Fitting a helical minibinder to yeast cytochrome oxidase assembly factor 4

Aromatic rings and charged side chains lie close together on this helical face of Saccharomyces cerevisiae cytochrome oxidase assembly factor 4, so a binder has to cover greasy surface without stranding polar groups. The structures and binding effects described here were all predicted by computation, not measured.

Target sequence: MSETGETSEYYKQALEEYKEVQEDEDPDVWDTRISKTGCYVENLALQLCHAETGDWRQCFNEMALFRKCWEKNGNRERVSTVDVDGTTSKDSEKKK

Starting 70-residue minibinder: NSRSELKKERMRALIEDMIEGIEEMLDYLKNNPDDIIEKEVKELIETALILIEQGGDFDDLREKLLKIIN

Backbone model:
């Protein structure tokens, strides 16, 4: 059984780097901002993938991980260009 | 801090690459309606906007993207 979606090597590398960020006694404002979103590791994984490949199409798995994380943590400020098209779906876009 | 600058540069490069992809797909759709590509570009736009929001230092990229999609 293969579950490669959550085992991105860039994700593992990002996890190691985030450990150092959490131990930093003088955190950068940028790192603090990214960490507050709850998606520092997923953002960094996507960055590392794109820095290596130069091509967003090669980083679809990392983008999927990032979007999943943002939905879990980012409900406070939804950014969506897709109008509601599911007329019978549960309303997951409750205001507030 | 040079570590943060590297991360900002990486995010900028990523977002710029995504914006170019969005522009190409939207240009294609002008004369070639395609529901699959339409869905893909909407997801890519959403992801780019989220990255811009998360980073907070990409107002120029936000403007460029909004100009392309409006």

The binder's first helix ran past target Trp30, His50 and Trp56, while its second faced target Met63, Phe66, Arg67 and Trp70. Each step made one or two swaps in the reference, the best design so far, and was compared with it. Swaps always name binder residues.

Step 1, Met18→His, replaced a first-helix side chain resting on target Trp56 and Met63. The modelled interaction got weaker. Histidine kept the tryptophan contact but lost the methionine, and the binder shifted, suggesting that a polar ring suited this greasy patch poorly.

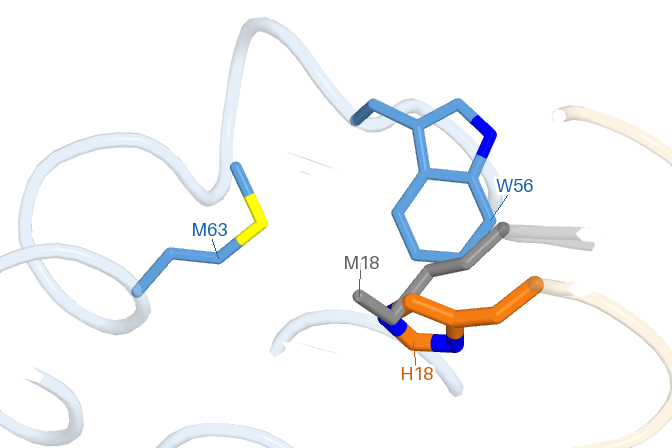
Met18→His beside target Trp56 and Met63, with the old side chain gray, the new one orange and target residues blue. Here and below, any dashes link polar atoms that lie close in one sampled model; some don't hold up in repeat predictions, and the text doesn't count them.

Step 2 was Met18→Phe + Glu46→Ser, changing the same methionine and a second-helix glutamate paired with target Arg67. Predicted affinity hardly moved. Phenylalanine kept both of the methionine's partners and serine hydrogen-bonded to the arginine, so each plausibly stood in for its predecessor.

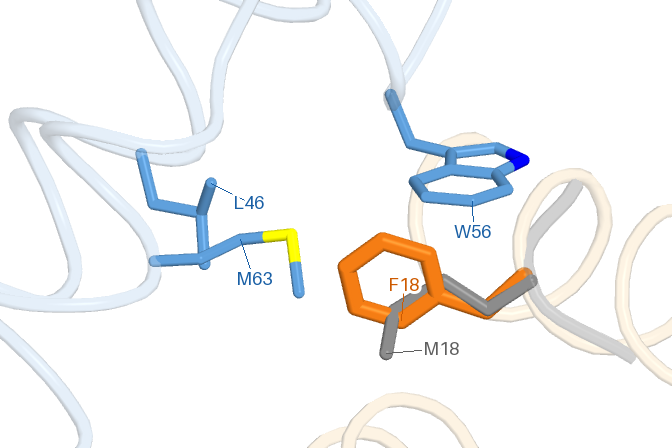
Met18→Phe beside target Leu46, Trp56 and Met63.

Step 3 made Glu43→Tyr + Gln54→Met in the second helix. The glutamate had formed a salt bridge with target Arg67; the glutamine lay among target Ile34, Phe66 and Trp70, hydrogen-bonding to Thr37 and Asn43. Predicted affinity rose, and this became the reference. Tyrosine lay against target Met63 and Arg67, while methionine gave up the side-chain hydrogen bonds and also reached target Cys39. That largely nonpolar pocket may prefer a thioether to an amide, though this step could not separate the swaps.

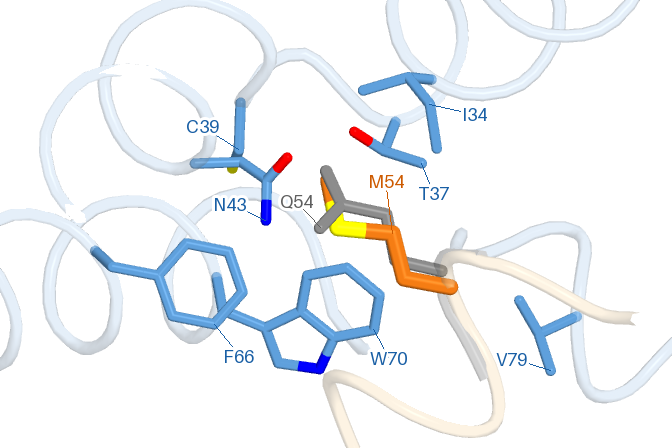
Gln54→Met among target Ile34, Thr37, Cys39, Asn43, Phe66 and Trp70.

In step 4, Met18→Ile + Ile50→Tyr altered the contact with target Trp56 and Met63 and a second-helix residue lying on target Phe66, Arg67 and Trp70. The pair was predicted to be neutral. Both retained those partners, which may explain the tolerance; tyrosine also touched target Val79 and hydrogen-bonded to Arg76.

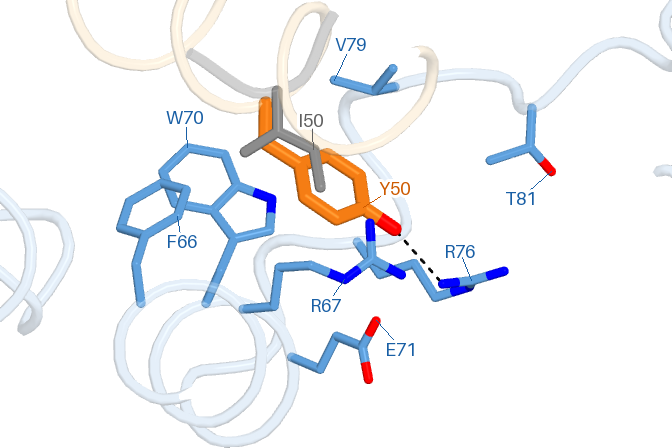
Ile50→Tyr beside target Phe66, Arg67, Trp70, Arg76 and Val79.

Step 5, Gly21→Ile + Ile50→Leu, changed a first-helix glycine that grazed target Trp56, along with the same isoleucine. It scored below the reference. Binder Ile21 still only brushed the tryptophan, and leucine kept the isoleucine's partners. Contacts rearranged near the binder's N-terminus, but nothing at the swapped sites explained the loss.

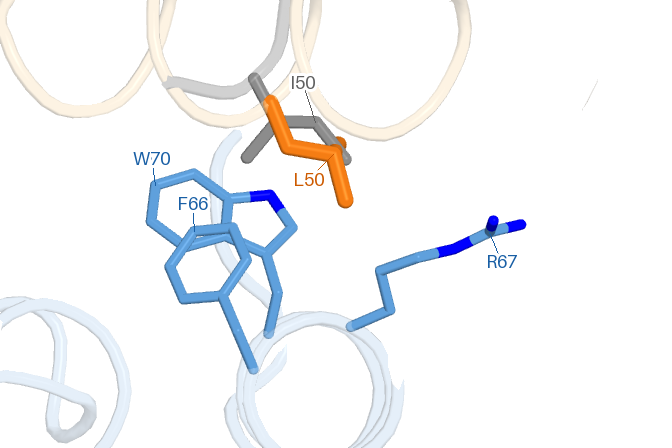
Ile50→Leu beside target Phe66, Arg67 and Trp70.

Step 6 tried Ile50→Tyr alone, over target Phe66, Arg67 and Trp70. The modelled interaction was essentially unchanged. The ring extended to target Val79 and Thr81, but this stretch toward the target's tail may be too mobile to reward contact.

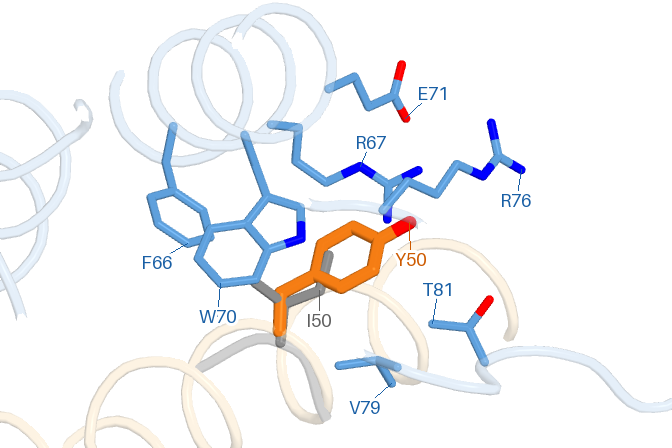
Ile50→Tyr beside target Phe66, Trp70, Val79 and Thr81.

Step 7, Asp17→Val, removed a first-helix carboxylate that hydrogen-bonded to target His50 and the backbone of Trp56, close to the like-charged target Asp55. Predicted affinity fell. Valine merely leaned on the tryptophan, so the hydrogen bonds were probably worth more than any relief from repulsion.

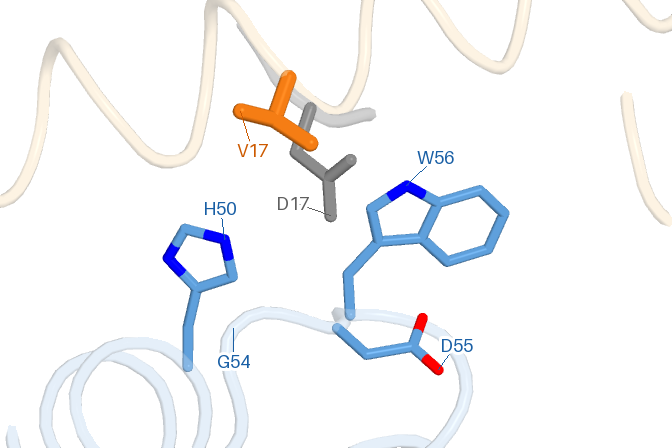
Asp17→Val beside target His50, Gly54, Asp55 and Trp56.

With Tyr43→Glu + Ile50→Tyr, step 8 removed the ring on target Met63 and Arg67 and again enlarged the residue on Phe66 and Trp70. It scored level with the reference. Glutamate kept only the arginine, while the new tyrosine hydrogen-bonded to target Glu71 and Arg76. Since Ile50→Tyr alone was neutral, this hinted that binder Met54 had mattered more than Tyr43 in step 3.

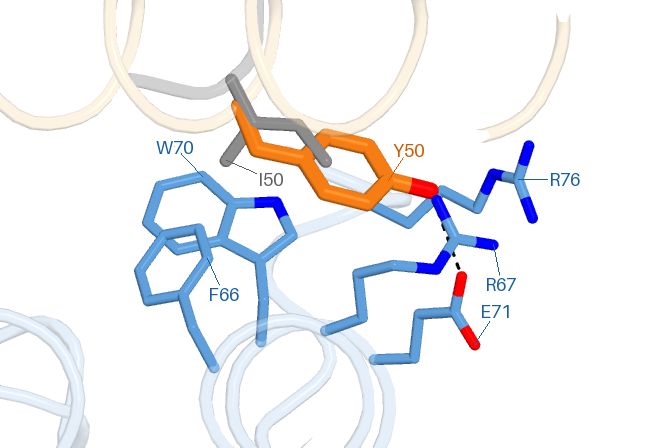
Ile50→Tyr beside target Phe66, Trp70, Glu71 and Arg76.

Step 9 combined Met18→Phe + Ile50→Val, at the patches around target Trp56 and Phe66 respectively. This was predicted to be deleterious. Phenylalanine preserved the contacts, whereas valine no longer reached target Arg67. The smaller residue was the likelier cause, as phenylalanine had been tolerated in step 2, but neither was tested alone.

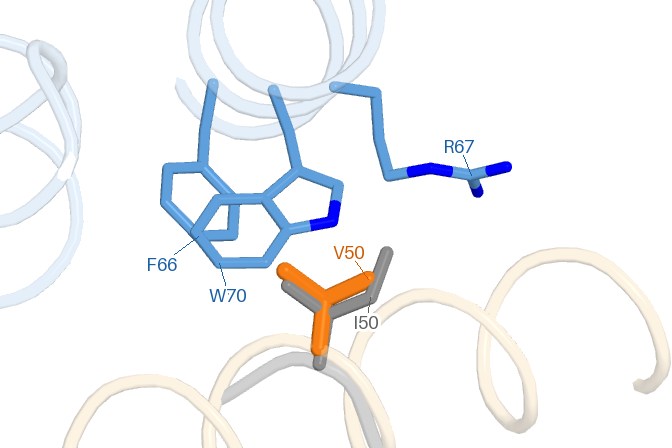
Ile50→Val beside target Phe66, Arg67 and Trp70.

Step 10, Tyr43→Asp + Thr47→Ile, changed second-helix neighbours that both touched target Met63 and hydrogen-bonded to Arg67. Predicted affinity stayed about the same. Aspartate formed a salt bridge with the arginine and isoleucine covered the methionine, perhaps dividing the work the old pair had shared.

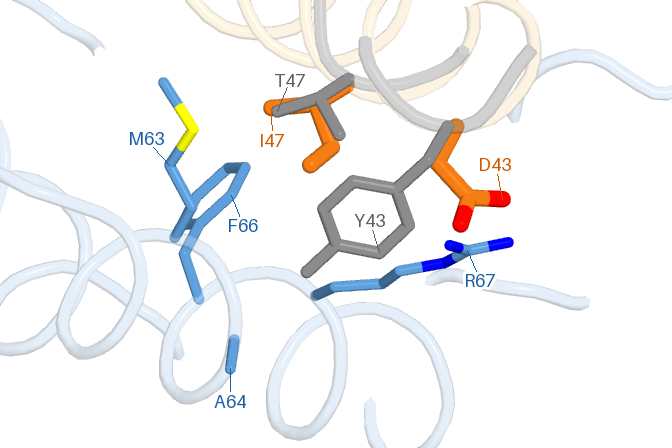
Tyr43→Asp + Thr47→Ile beside target Met63, Ala64, Phe66 and Arg67.

Step 11 was Lys8→Arg, where the first helix lay on target Trp30. The modelled interaction got slightly stronger, and the swap was carried forward. Arginine touched the same residue; its flat guanidinium may sit better on an indole, though no new contact accounted for the gain.

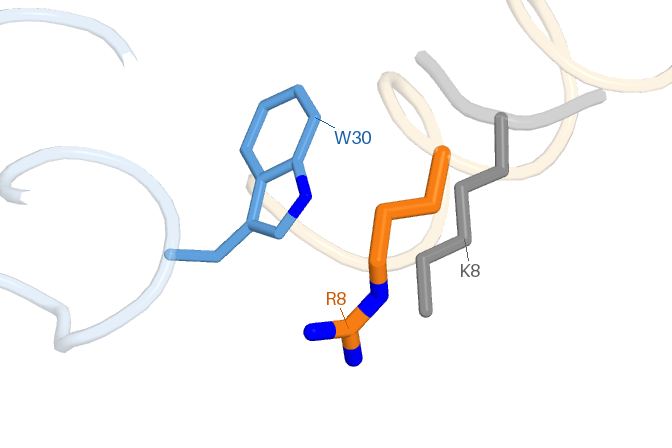
Lys8→Arg beside target Trp30.

In step 12, Ile50→Trp replaced a residue now touching target Val79 as well as Phe66, Arg67 and Trp70. The swap was predicted to be neutral. Tryptophan added target Glu71 and Arg76, suggesting that isoleucine already covered the useful surface.

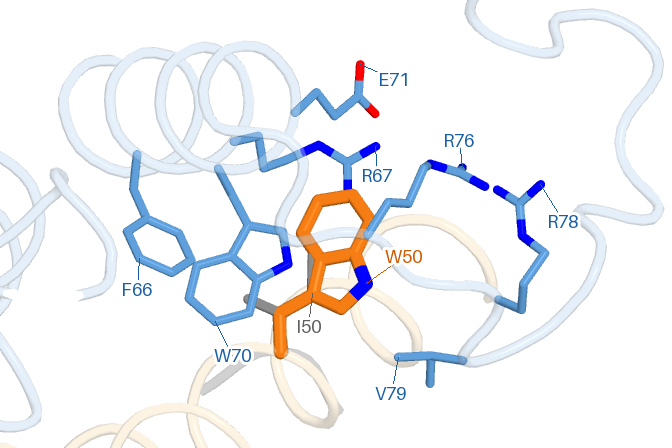
Ile50→Trp beside target Phe66, Trp70, Glu71, Arg76 and Val79.

Step 13 repeated Ile50→Tyr on that surface, now with binder Arg8 present. Predicted affinity held steady. Tyrosine reached target Thr81 and other binder residues met the target's tail, again with no apparent benefit.

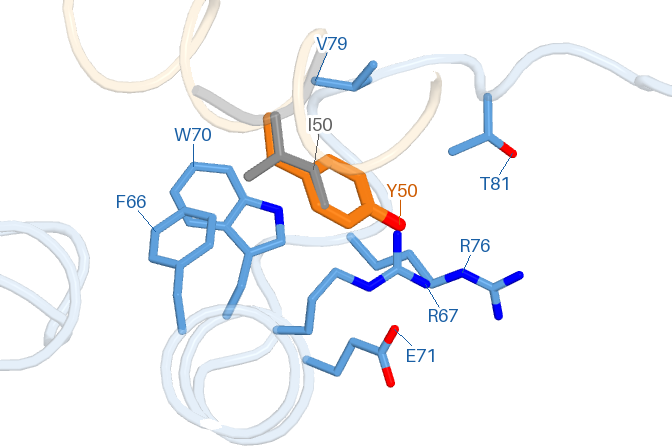
Ile50→Tyr beside target Phe66, Arg67, Trp70, Val79 and Thr81.

Step 14, Asn1→His + Leu49→Phe, changed the terminal residue touching target Asp28 and a second-helix leucine with no consistent partner. The design scored alongside the reference. Histidine made no lasting contact and phenylalanine only skimmed target Val84, so both positions seemed peripheral.

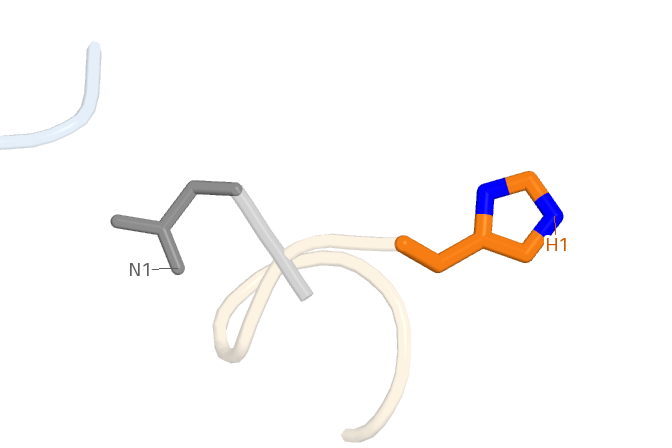
Asn1→His, with the old binder laid onto the new pose and no target residue near enough to draw.

Step 15 made Leu14→Asn + Thr47→Glu. The first-helix leucine had rested on target Leu46 and His50, the threonine on target Met63 and Arg67. Predicted affinity was lower. Asparagine left the leucine's partners for target Trp56, while glutamate kept the methionine and paired with the arginine. Lost hydrophobic packing may have outweighed the salt bridge, although placing a charge beside the methionine could also have been costly.

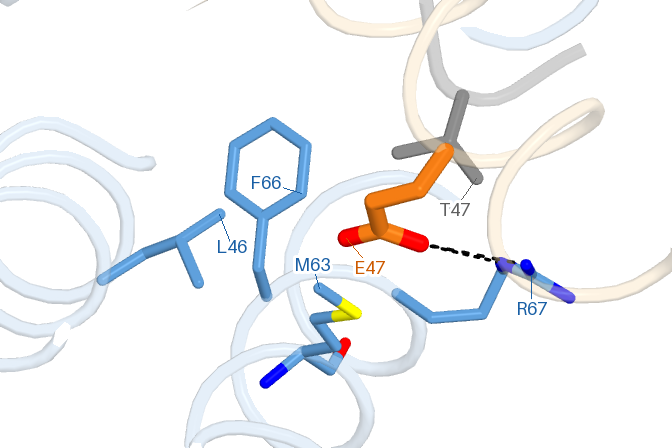
Thr47→Glu beside target Leu46, Met63, Phe66 and Arg67.

Step 16 was Lys7→Arg + Leu51→Met. The first-helix lysine had touched target Trp30, paired with Asp31 and hydrogen-bonded to Tyr40; the second-helix leucine lay on target Phe66. The pair was predicted to be beneficial and entered the reference. Arginine left the tryptophan but kept the polar partners, adding a salt bridge to target Glu17 and contact with target Leu44. Methionine spanned target Leu46 and Phe66. Longer reach could have helped at either site.

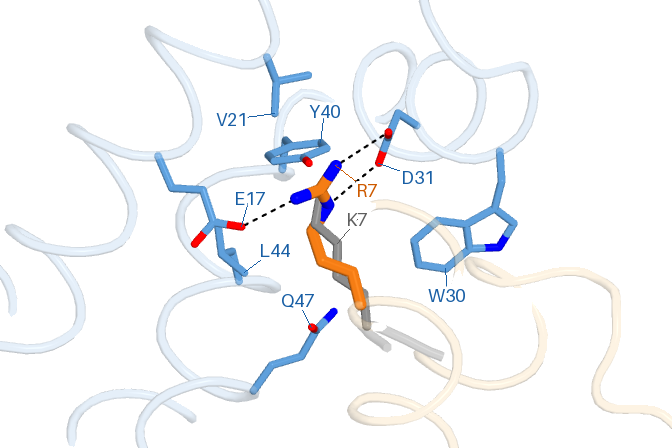
Lys7→Arg among target Glu17, Trp30, Asp31, Tyr40 and Leu44.

Step 17, Lys42→Asp, reversed a second-helix charge that had no stable target partner. The modelled interaction barely changed. Aspartate found no partner either, consistent with a position outside the interface.

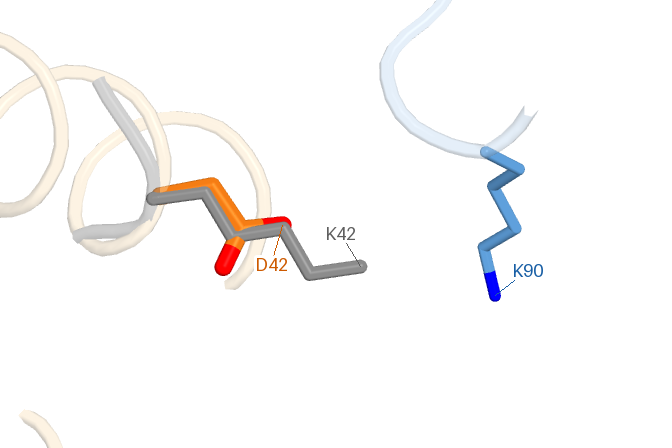
Lys42→Asp near target Lys90.

Step 18, Leu14→Val + Met54→Gln, shortened the residue on target Leu46 and His50 and restored the amide in the pocket containing target Cys39. Predicted affinity fell. Valine kept both partners; glutamine regained its hydrogen bond to target Thr37 but lost the cysteine contact. This fitted a pocket preferring methionine, though looser packing by valine may have contributed.

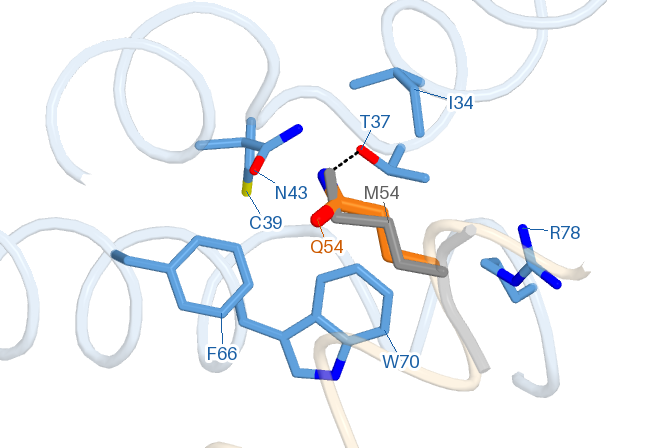
Met54→Gln among target Ile34, Thr37, Cys39, Asn43, Phe66 and Trp70.

The best design came from step 16 and carried Lys7→Arg + Lys8→Arg + Glu43→Tyr + Leu51→Met + Gln54→Met. It scored far above the start, with a confidently predicted interface.

Final sequence: NSRSELRRERMRALIEDMIEGIEEMLDYLKNNPDDIIEKEVKYLIETALIMIEMGGDFDDLREKLLKIIN

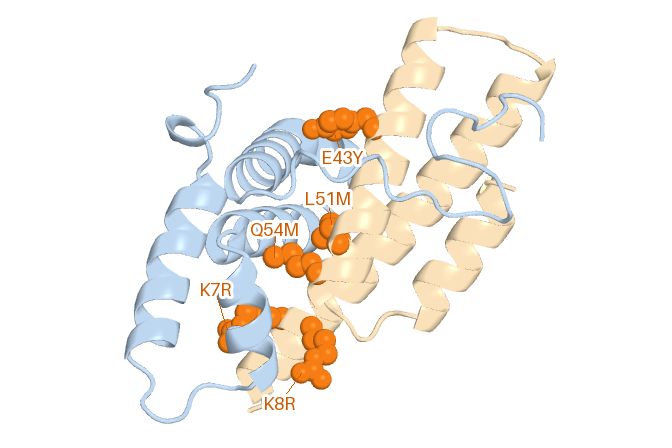
The final complex, with the target pale blue, the binder pale orange and side chains that differ from the start as orange spheres.

The predictions favored a nonpolar core with specific polar anchors. At the core, binder Met54 filled the pocket by target Cys39 and Trp70, and binder Leu14 and Met51 converged on target Leu46, although each was tested only in paired swaps. Binder position 18 suited a hydrophobic side chain against target Trp56 and Met63. At position 50, isoleucine was enough to cover target Phe66 and Trp70, and aromatic rings brought no gain. The favored anchors were binder Asp17, hydrogen-bonded to target His50 and the Trp56 backbone, probably binder Arg7 between target Glu17 and Asp31, and, by a small margin, binder Arg8 on target Trp30. Position 43, facing target Arg67, accepted a ring or an acid.

The predictions argued against histidine at binder position 18 or valine at 17 and, less certainly, against shrinking Leu14, putting leucine or valine at 50, or returning an amide to 54. Extra contacts with the target's tail offered no predicted advantage.